# Designing a minibinder for tRNA(His) guanylyltransferase

The target was tRNA(His) guanylyltransferase from Methanobacteriales.

Target sequence: MKDYEIYSNLKVPKNSNIILRLDGRKFHSLAKYLALKKPYDNNFAKLMSEVSLDIFNQFSPKFIYTFSDEISILLDEIPFLGRVEKLNSVFSSIASSSFTYHLLNDFKDDFNMDKLDEDDRNVIFPVSFDSRVIPIVNEDIYDYFKWRQDEAWRNCVNAYGIWALKKEFSPQIANEKIKGLKSSEIHELLFKKGINLNDVDTWKKRGIGIYKIENQIEGFNPVKEEKTVSYRSEVFVDYELELFNKEYFYRF

Starting binder: FNLEGMSPREKLAELRILEAYYEEIVDDYLDYFAYSGREDREALAYNGDILRRVNEEIEEVEAEL

Modelled complex:
């Protein structure tokens, strides 16, 4: 009967870098029932950062990048002997459990969780993420994260554009006005309305990064009676990402 | 939708129900587009066209009152 488990030995290629991308399932509906602020909700982004931190603390990846309801994880040591079933199932399970825990405990008041009726709870819960495993060569790591950061930018432009139109127009008319516009055309539309995307918080445009940094710590050696220098790794949540370039990813 | 045999006021009542229904659908797809950055062109075109036709029929019926 174990022979029927035909995917159990599917493993990532040896000597490949591995990216996992997690996406929240049906999170647009979840966002509606949580009454997220539009175009962006600061508490939702903090919640996604807490999920990313839980993953980081469990697996110590090289880099986590999150925007909206997605999380991209550049692994360091590949867990589970590289088994694809385990990578997808365990990371998705941790993200779903972490999101649910933080939503109900740390963000309960921010999202009025005590005021939800049973129908609302049945739409929000159970929370789930999917996952995909992406083997990648060193020279393509930058290309992957650049691609996702460009998507974060497009999301920002679209969110602000659509929300600005919905403030002035019915859904019918807003749909007609946004139809077929490119990001550059939406950006210009926003500018004419007095909305300057340069003033928008960086994390909304560029996403959020999670990675280790090394901090110098001064100490004192009482035996030698002298100052010492040591280093401690810390996990940093970076809300002020630069635009990615190839040199950025050399640090990992 | 079938409005045969209805008075203008009955037609308007049914059309307002349809308007609210399709308006919510279009609004939900716009929210999805804003949230995800992905435009579901087929769904927006299909439901947007229905909503437009419902509103045009409302205007025609209102002109009869």
């Amino acid at each position: 009967m174990k022979d029927y488990e035909i995917y159990s030995n599917l493993k990532v290629p040896k000597n490949s870098n591995i990216i996992l991308r997690l996406d929240g399932r049906k999170f647009h509906s979840l966002a509606k029932y949580l009454a997220l602020k539009k175009p962006y909700d600061n508490n939702f982004a903090k919640l996604m950062s807490e999920v990313s931190l839980d993953i980081f603390n469990q697996f110590s990846p090289k880099f986590i990048y999150t925007f909206s309801d997605e999380i991209s994880i550049l692994l360091d040591e590949i867990p589970f002997l590289g088994r694809v079933e385990k990578l997808n199932s365990v990371f998705s399970s941790i993200a779903s459990s972490s999101f649910t825990y933080h939503l109900l405990n740390d963000f309960k008041d921010d999202f009025n969780m005590d005021k939800l009726d049973e129908d609302d709870r049945n739409v929000i819960f159970p929370v789930s993420f999917d996952s995909r495993v992406i083997p990648i060569v060193n020279e393509d790591i930058y290309d992957y994260f650049k691609w996702r950061q460009d998507e974060a930018w497009r999301n920002c432009v679209n969110a602000y554009g659509i929300w600005a139109l919905k403030k002035e127009f019915s859904p019918q008319i807003a749909n007609e006005k946004i139809k077929g516009l490119k990001s550059s055309e939406i950006h210009e539309l926003l500018f004419k309305k007095g909305i300057n995307l340069n003033d928008v918080d960086t994390w909304k445009k560029r996403g959020i990064g999670i990675y280790k940094i090394e901090n110098q710590i001064e100490g004192f050696n009482p035996v030698k009676e002298e100052k010492t220098v040591s280093y401690r790794s810390e996990v940093f949540v970076d809300y002020e990402l630069e635009l990615f370039n190839k040199e950025y990813f050399y640090r990992f | 939708f079938n409005l045969e045999g209805m008075s203008p006021r009955e037609k308007l009542a049914e059309l307002r129900i349809l308007e609210a229904y399709y308006e919510e659908i279009v609004d939900d797809y716009l929210d999805y587009f804003a949230y995800s950055g992905r435009e579901d062109r087929e769904a927006l075109a299909y439901n947007g066209d229905i909503l437009r036709r419902v509103n045009e029929e409302i205007e025609e019926v209102e002109a009869e009152l």

All structures and binding effects described here were predicted by computation rather than measured in a laboratory.

## Leu30Phe

Leu30, in the binder's first helix, lay against target Ile162, Pro171 and Asn175. Swapping in phenylalanine left predicted binding about level with the parent (the best design so far), which stayed in place. The ring kept those contacts and reached target Lys166 and Ala174, but binder Glu24 lost a salt bridge, so gains and losses may have cancelled.

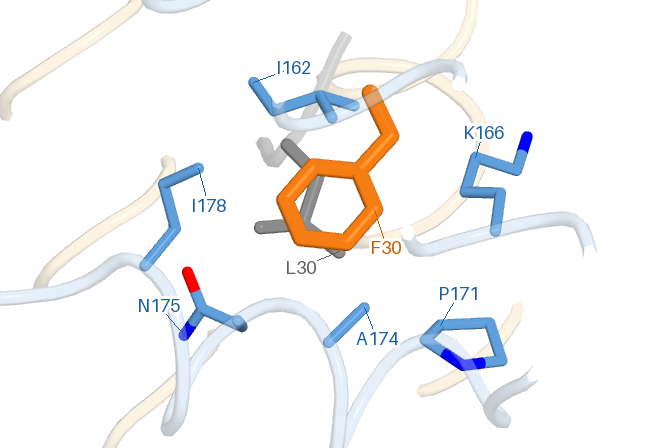
Leu30Phe beside Ile162, Lys166, Pro171 and Asn175, with the old side chain gray, the new one orange and target residues blue. The close-ups each come from a single predicted structure, whose polar contacts are dashed; a bond that most other predictions lack is treated as absent in the text.

## Val26Ala

Val26, a turn earlier, touched target Pro171 and Asn175. With alanine there, the modelled interaction was essentially undisturbed, and the parent was retained. Alanine only grazed Pro171, suggesting that valine's bulk contributed little.

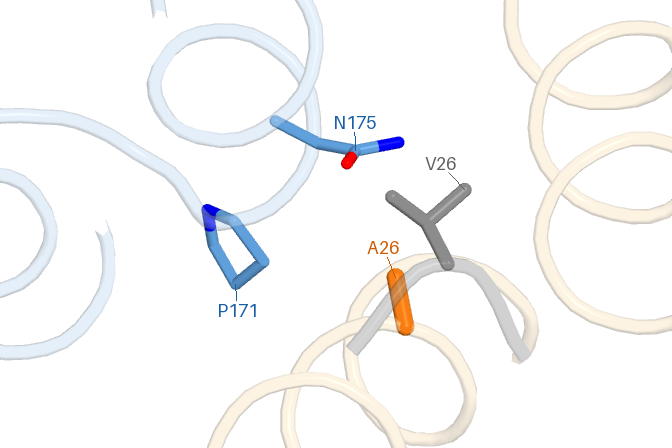
Val26Ala with target Pro171 and Asn175.

## Glu39Ile

Glu39, in the binder's second helix, had no consistent contact with the target. Once it became isoleucine, the complex was predicted to be less stable, and the replacement was dropped. No reliable binding pose emerged, which the contacts did not explain.

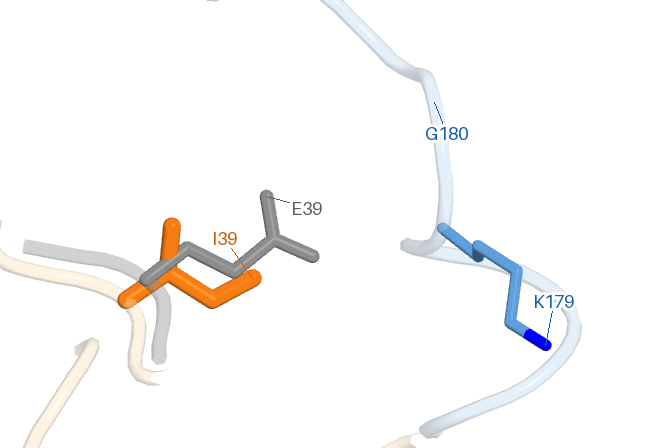
Glu39Ile with target Lys179 and Gly180.

## Phe33Tyr

Phe33, in the loop between the binder's helices, rested on target Asn158 and Ile162. Tyrosine improved predicted affinity, and this design became the parent. The ring kept both partners, while binder Asp31 gained contact with target Trp163. The hydroxyl may have suited this partly polar surface, although no new hydrogen bond appeared.

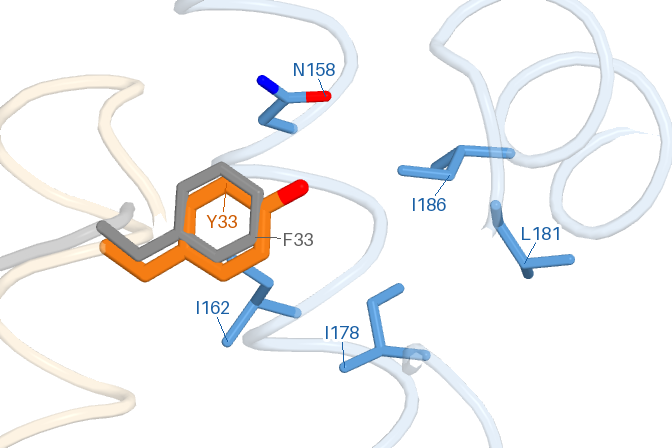
Phe33Tyr with target Asn158, Ile162, Ile178 and Leu181.

## Leu30Arg/Asp31Lys

In the parent, Leu30 touched target Lys166, Pro171 and Asn175, while Asp31 met Trp163 and formed a salt bridge with Lys166. Swapping in both basic residues made a weaker predicted binder, which was set aside. The pose shifted, Arg30 lost Pro171, and Lys31 put a positive charge near target Lys166. Repulsion was a plausible cause, but the two replacements were not tested separately.

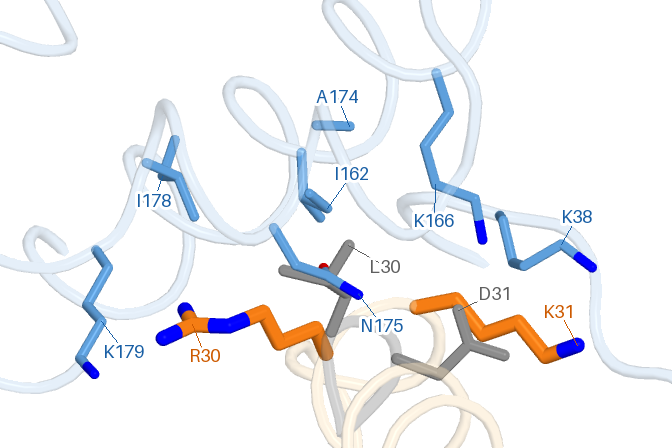
Leu30Arg/Asp31Lys with target Lys38, Ile162, Lys166 and Asn175.

## Glu4Asp

Glu4, near the binder's N-terminus, made no lasting target contact. Shortening it to aspartate left the computed interaction much the same, and the parent stood. Aspartate kept the charge and also stayed clear of the target.

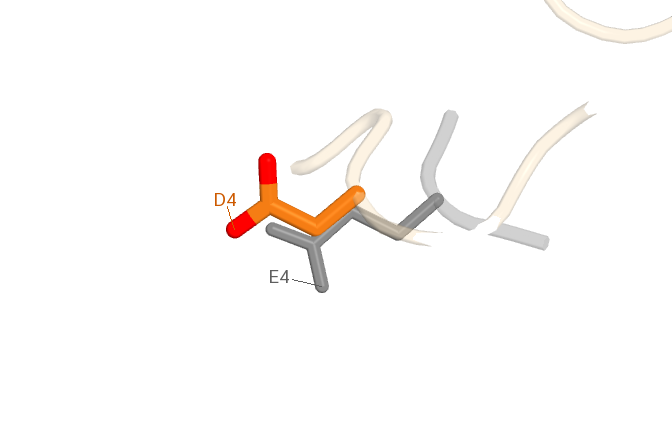
Glu4Asp, with no target residue near enough to draw.

## Tyr35Arg

Tyr35, in the binder's loop, nestled against target Phe27, His28, Ala31 and Asp69, and hydrogen-bonded to Asp69. With arginine, the complex was expected to be far less stable, so tyrosine stayed. The variant could not be placed with confidence. A flexible, charged chain was probably a poor substitute for the broad phenolic ring.

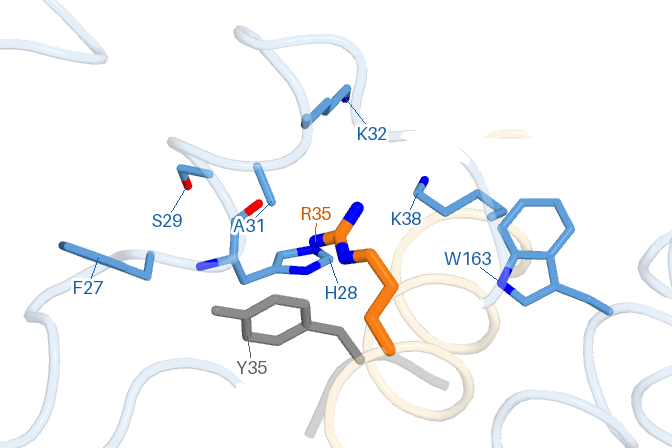
Tyr35Arg laid onto the parent's pose, with target Phe27, His28, Ala31 and Lys32.

## Glu39Met/Asn55Ile

In this parent, Glu39 just brushed target Lys179 and Gly180, while Asn55, farther along the second helix, hydrogen-bonded to target Gln172. The pair of replacements sharply weakened predicted affinity and was discarded. Met39 made no regular contact, Ile55 touched Gln172 but could not hydrogen-bond, and binder Tyr35 lost its bond to target Asp69. Losing either polar side chain could have been responsible.

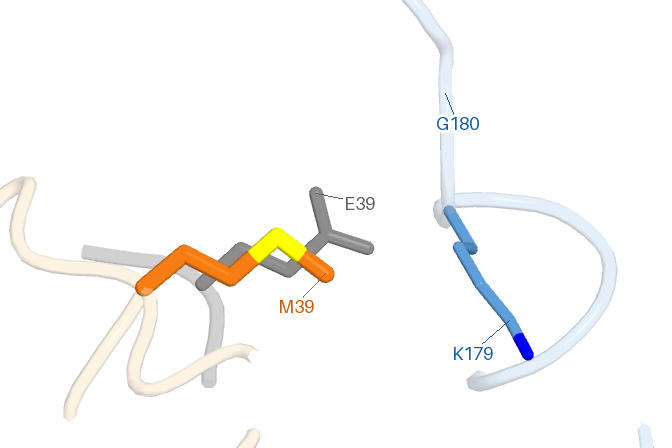
Glu39Met with target Lys179 and Gly180.

## Tyr35Ser/Leu51Thr

Tyr35 occupied its site by target Phe27 and Asp69, and Leu51, in the second helix, leaned on target Gln172. Swapping in the smaller residues gave a much weaker predicted binder, and neither was kept. No dependable pose was found. Losing the ring was a likely cause, given the arginine result, though Thr51 may have contributed.

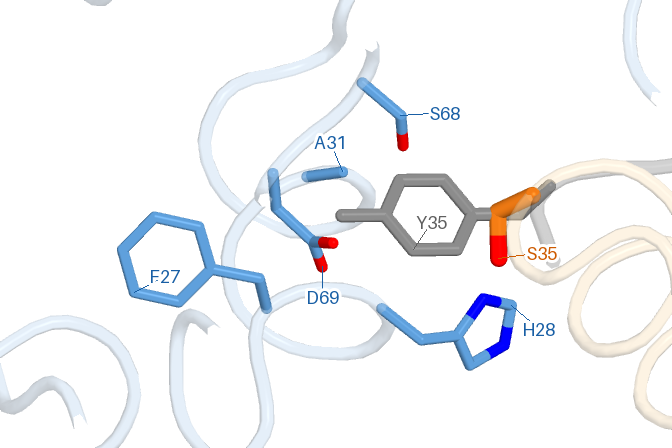
Tyr35Ser laid onto the parent's pose, with target Phe27, His28, Ala31 and Asp69.

## Val26Ala/Leu30Gln

Val26 and Leu30 both touched target Pro171 and Asn175, and Leu30 also met Lys166. Replacing both undermined the modelled interaction, so the parent remained. The binder shifted, Ala26 lost steady contact, and Gln30 touched only target Ile162. Since Val26Ala alone had been neutral in an earlier parent, suspicion fell on the polar glutamine or on the combination.

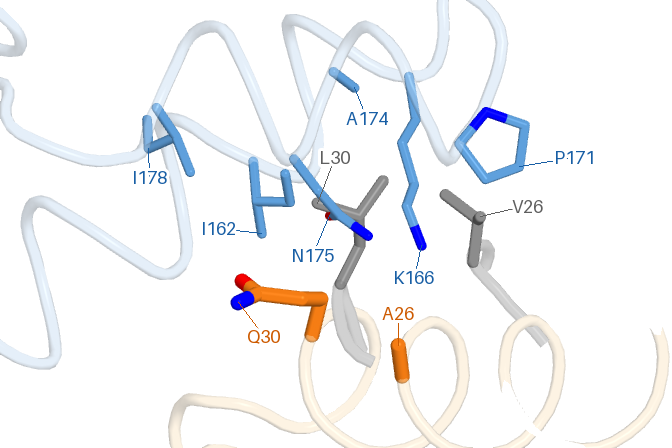
Val26Ala/Leu30Gln with target Ile162, Lys166, Pro171 and Asn175.

## Tyr33Trp/Leu44Trp

Tyr33 sat on target Asn158 and Ile162, and Leu44, in the second helix, touched target Asn175 and made a backbone hydrogen bond with it. With both tryptophans, the predicted complex was about as stable as before, and they were not adopted. Trp33 added target Ala159 and a hydrogen bond to Asn155, while Trp44 reached Lys179. However, the pose moved and binder Val26, Asp31 and Ala34 lost contacts, perhaps offsetting the gains.

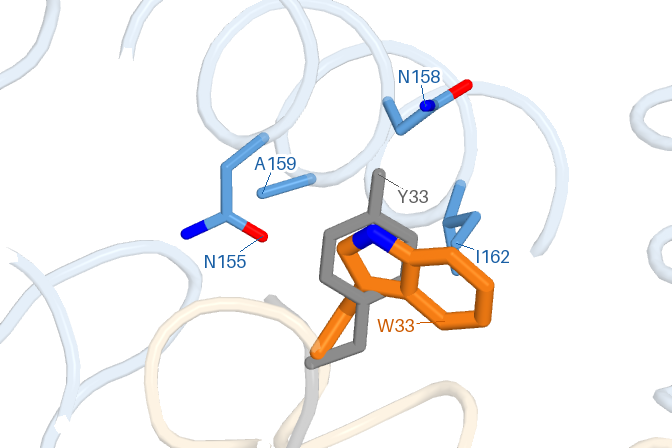
Tyr33Trp with target Asn155, Asn158, Ala159 and Ile162, showing the old binder laid onto the new pose.

## Glu23Asp/Glu62Lys

Glu23, in the first helix, touched target Pro171, whereas Glu62, near the binder's C-terminus, had no stable partner on the target. Together the replacements improved predicted affinity, giving a new parent. Asp23 still met Pro171, and Lys62 stayed off the interface. The pose shifted, bringing binder Asp28, Tyr29 and Leu30 against target Lys32, His28 and Ile162 respectively, while some other contacts lapsed. This reseating may have helped, but neither replacement could be credited alone.

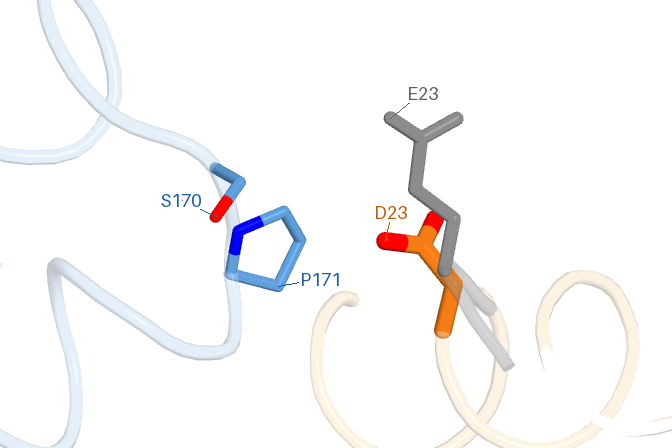
Glu23Asp with target Ser170 and Pro171.

## Arg38Pro

The binder's Arg38, at the start of its second helix, made no persistent target contact. Swapping in proline produced a stronger predicted binder, which became the parent. No contacts changed to account for this. Proline often suits the first turn of a helix, and it may have steadied the adjoining loop.

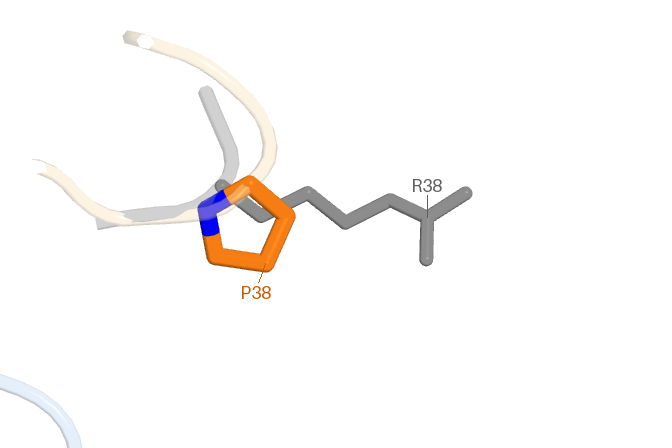
Arg38Pro, with no target residue close enough to show.

## Ala45Gln

Ala45, in the second helix, did not regularly touch the target. Glutamine left the computed interaction largely undisturbed and was not carried forward. It also stayed off the target, and a new salt bridge between binder Asp49 and target Lys179 brought no evident benefit.

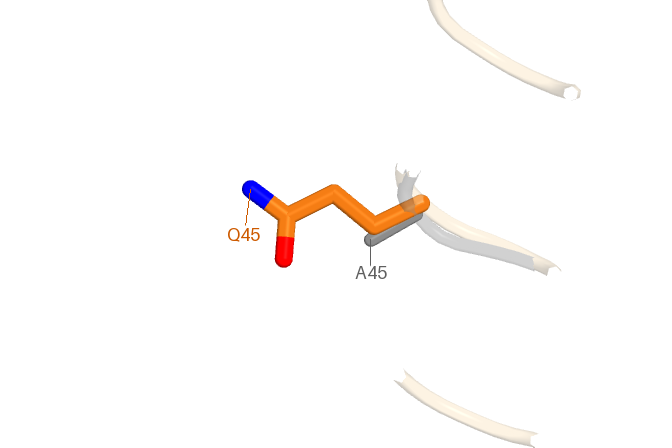
Ala45Gln, with no target residue within drawing range.

## Tyr35His

By now Tyr35 lay against target Ala31, Leu36 and Phe44 and hydrogen-bonded to the backbone of target Asp41. With histidine, the complex was predicted to be far less stable, and the parent was kept. No trustworthy pose emerged. Although aromatic, histidine is smaller and more polar, and probably could not match tyrosine's nonpolar surface and reach.

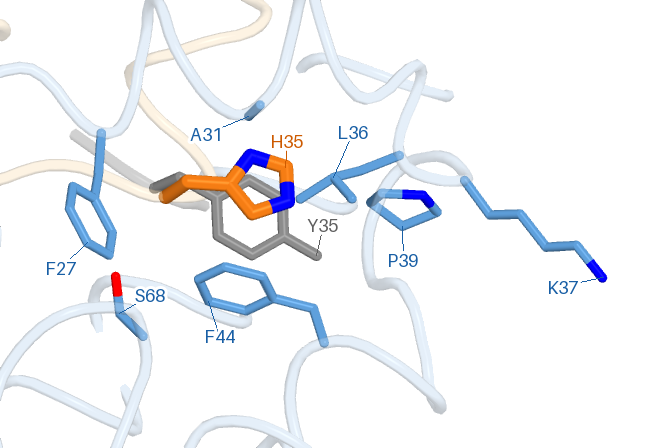
Tyr35His laid onto the parent's pose, with target Phe27, Ala31, Leu36 and Phe44.

## Tyr29Leu

Tyr29, in the first helix, rested against target His28. Leucine left predicted affinity about as it was, and the parent stayed. It preserved that contact and added a backbone hydrogen bond with His28, suggesting that a ring was unnecessary here.

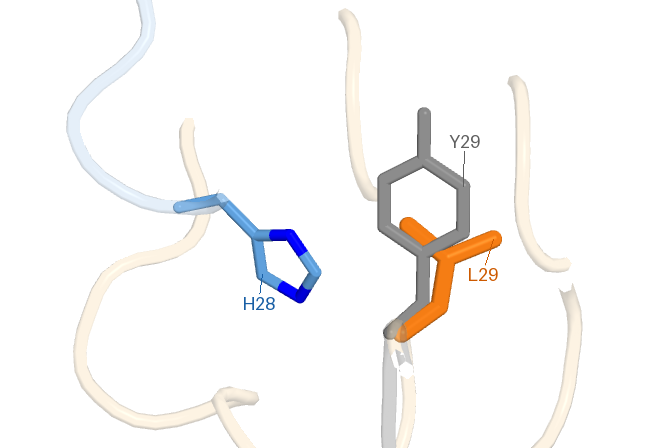
Tyr29Leu with target His28.

## The final design

The best design carried Glu23Asp/Phe33Tyr/Arg38Pro/Glu62Lys. It was predicted to bind far better than the starting binder, with a confidently modelled interface.

Final sequence: FNLEGMSPREKLAELRILEAYYDEIVDDYLDYYAYSGPEDREALAYNGDILRRVNEEIEEVKAEL

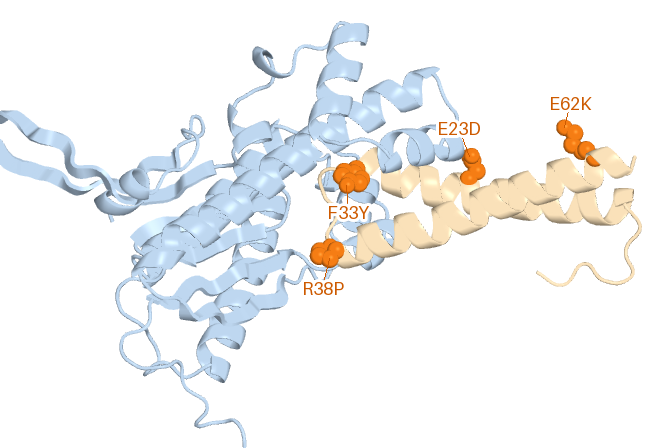
The whole final complex, with the target pale blue, the binder pale orange and side chains that differ from the start as orange spheres.

## What this target wants

The predictions favored tyrosine at binder position 35, against target Ala31, Leu36 and Phe44, since every design that replaced it fared far worse. Position 33 suited an aromatic residue over target Asn158 and Ile162, with tyrosine preferred to phenylalanine. Position 30 suited leucine or phenylalanine against target Ile162 and Pro171.

Around these, binder Asp27, Asp28 and Asp31 paired with target lysines 166, 32 and 38. From the second helix, Arg41 engaged target Glu151 and Asn155, and Asn55 hydrogen-bonded to target Gln172, although these polar contacts were not tested individually. The models also favored proline at binder position 38 and the Asp23/Lys62 pair, while positions 4, 26, 29 and 45 tolerated the single replacements tried.

The predictions argued against a hydrophobic residue at binder position 39. Less certainly, because these came in pairs of replacements, they discouraged a polar or charged residue at 30, a positive charge at 31 and losing the hydrogen bond at 55.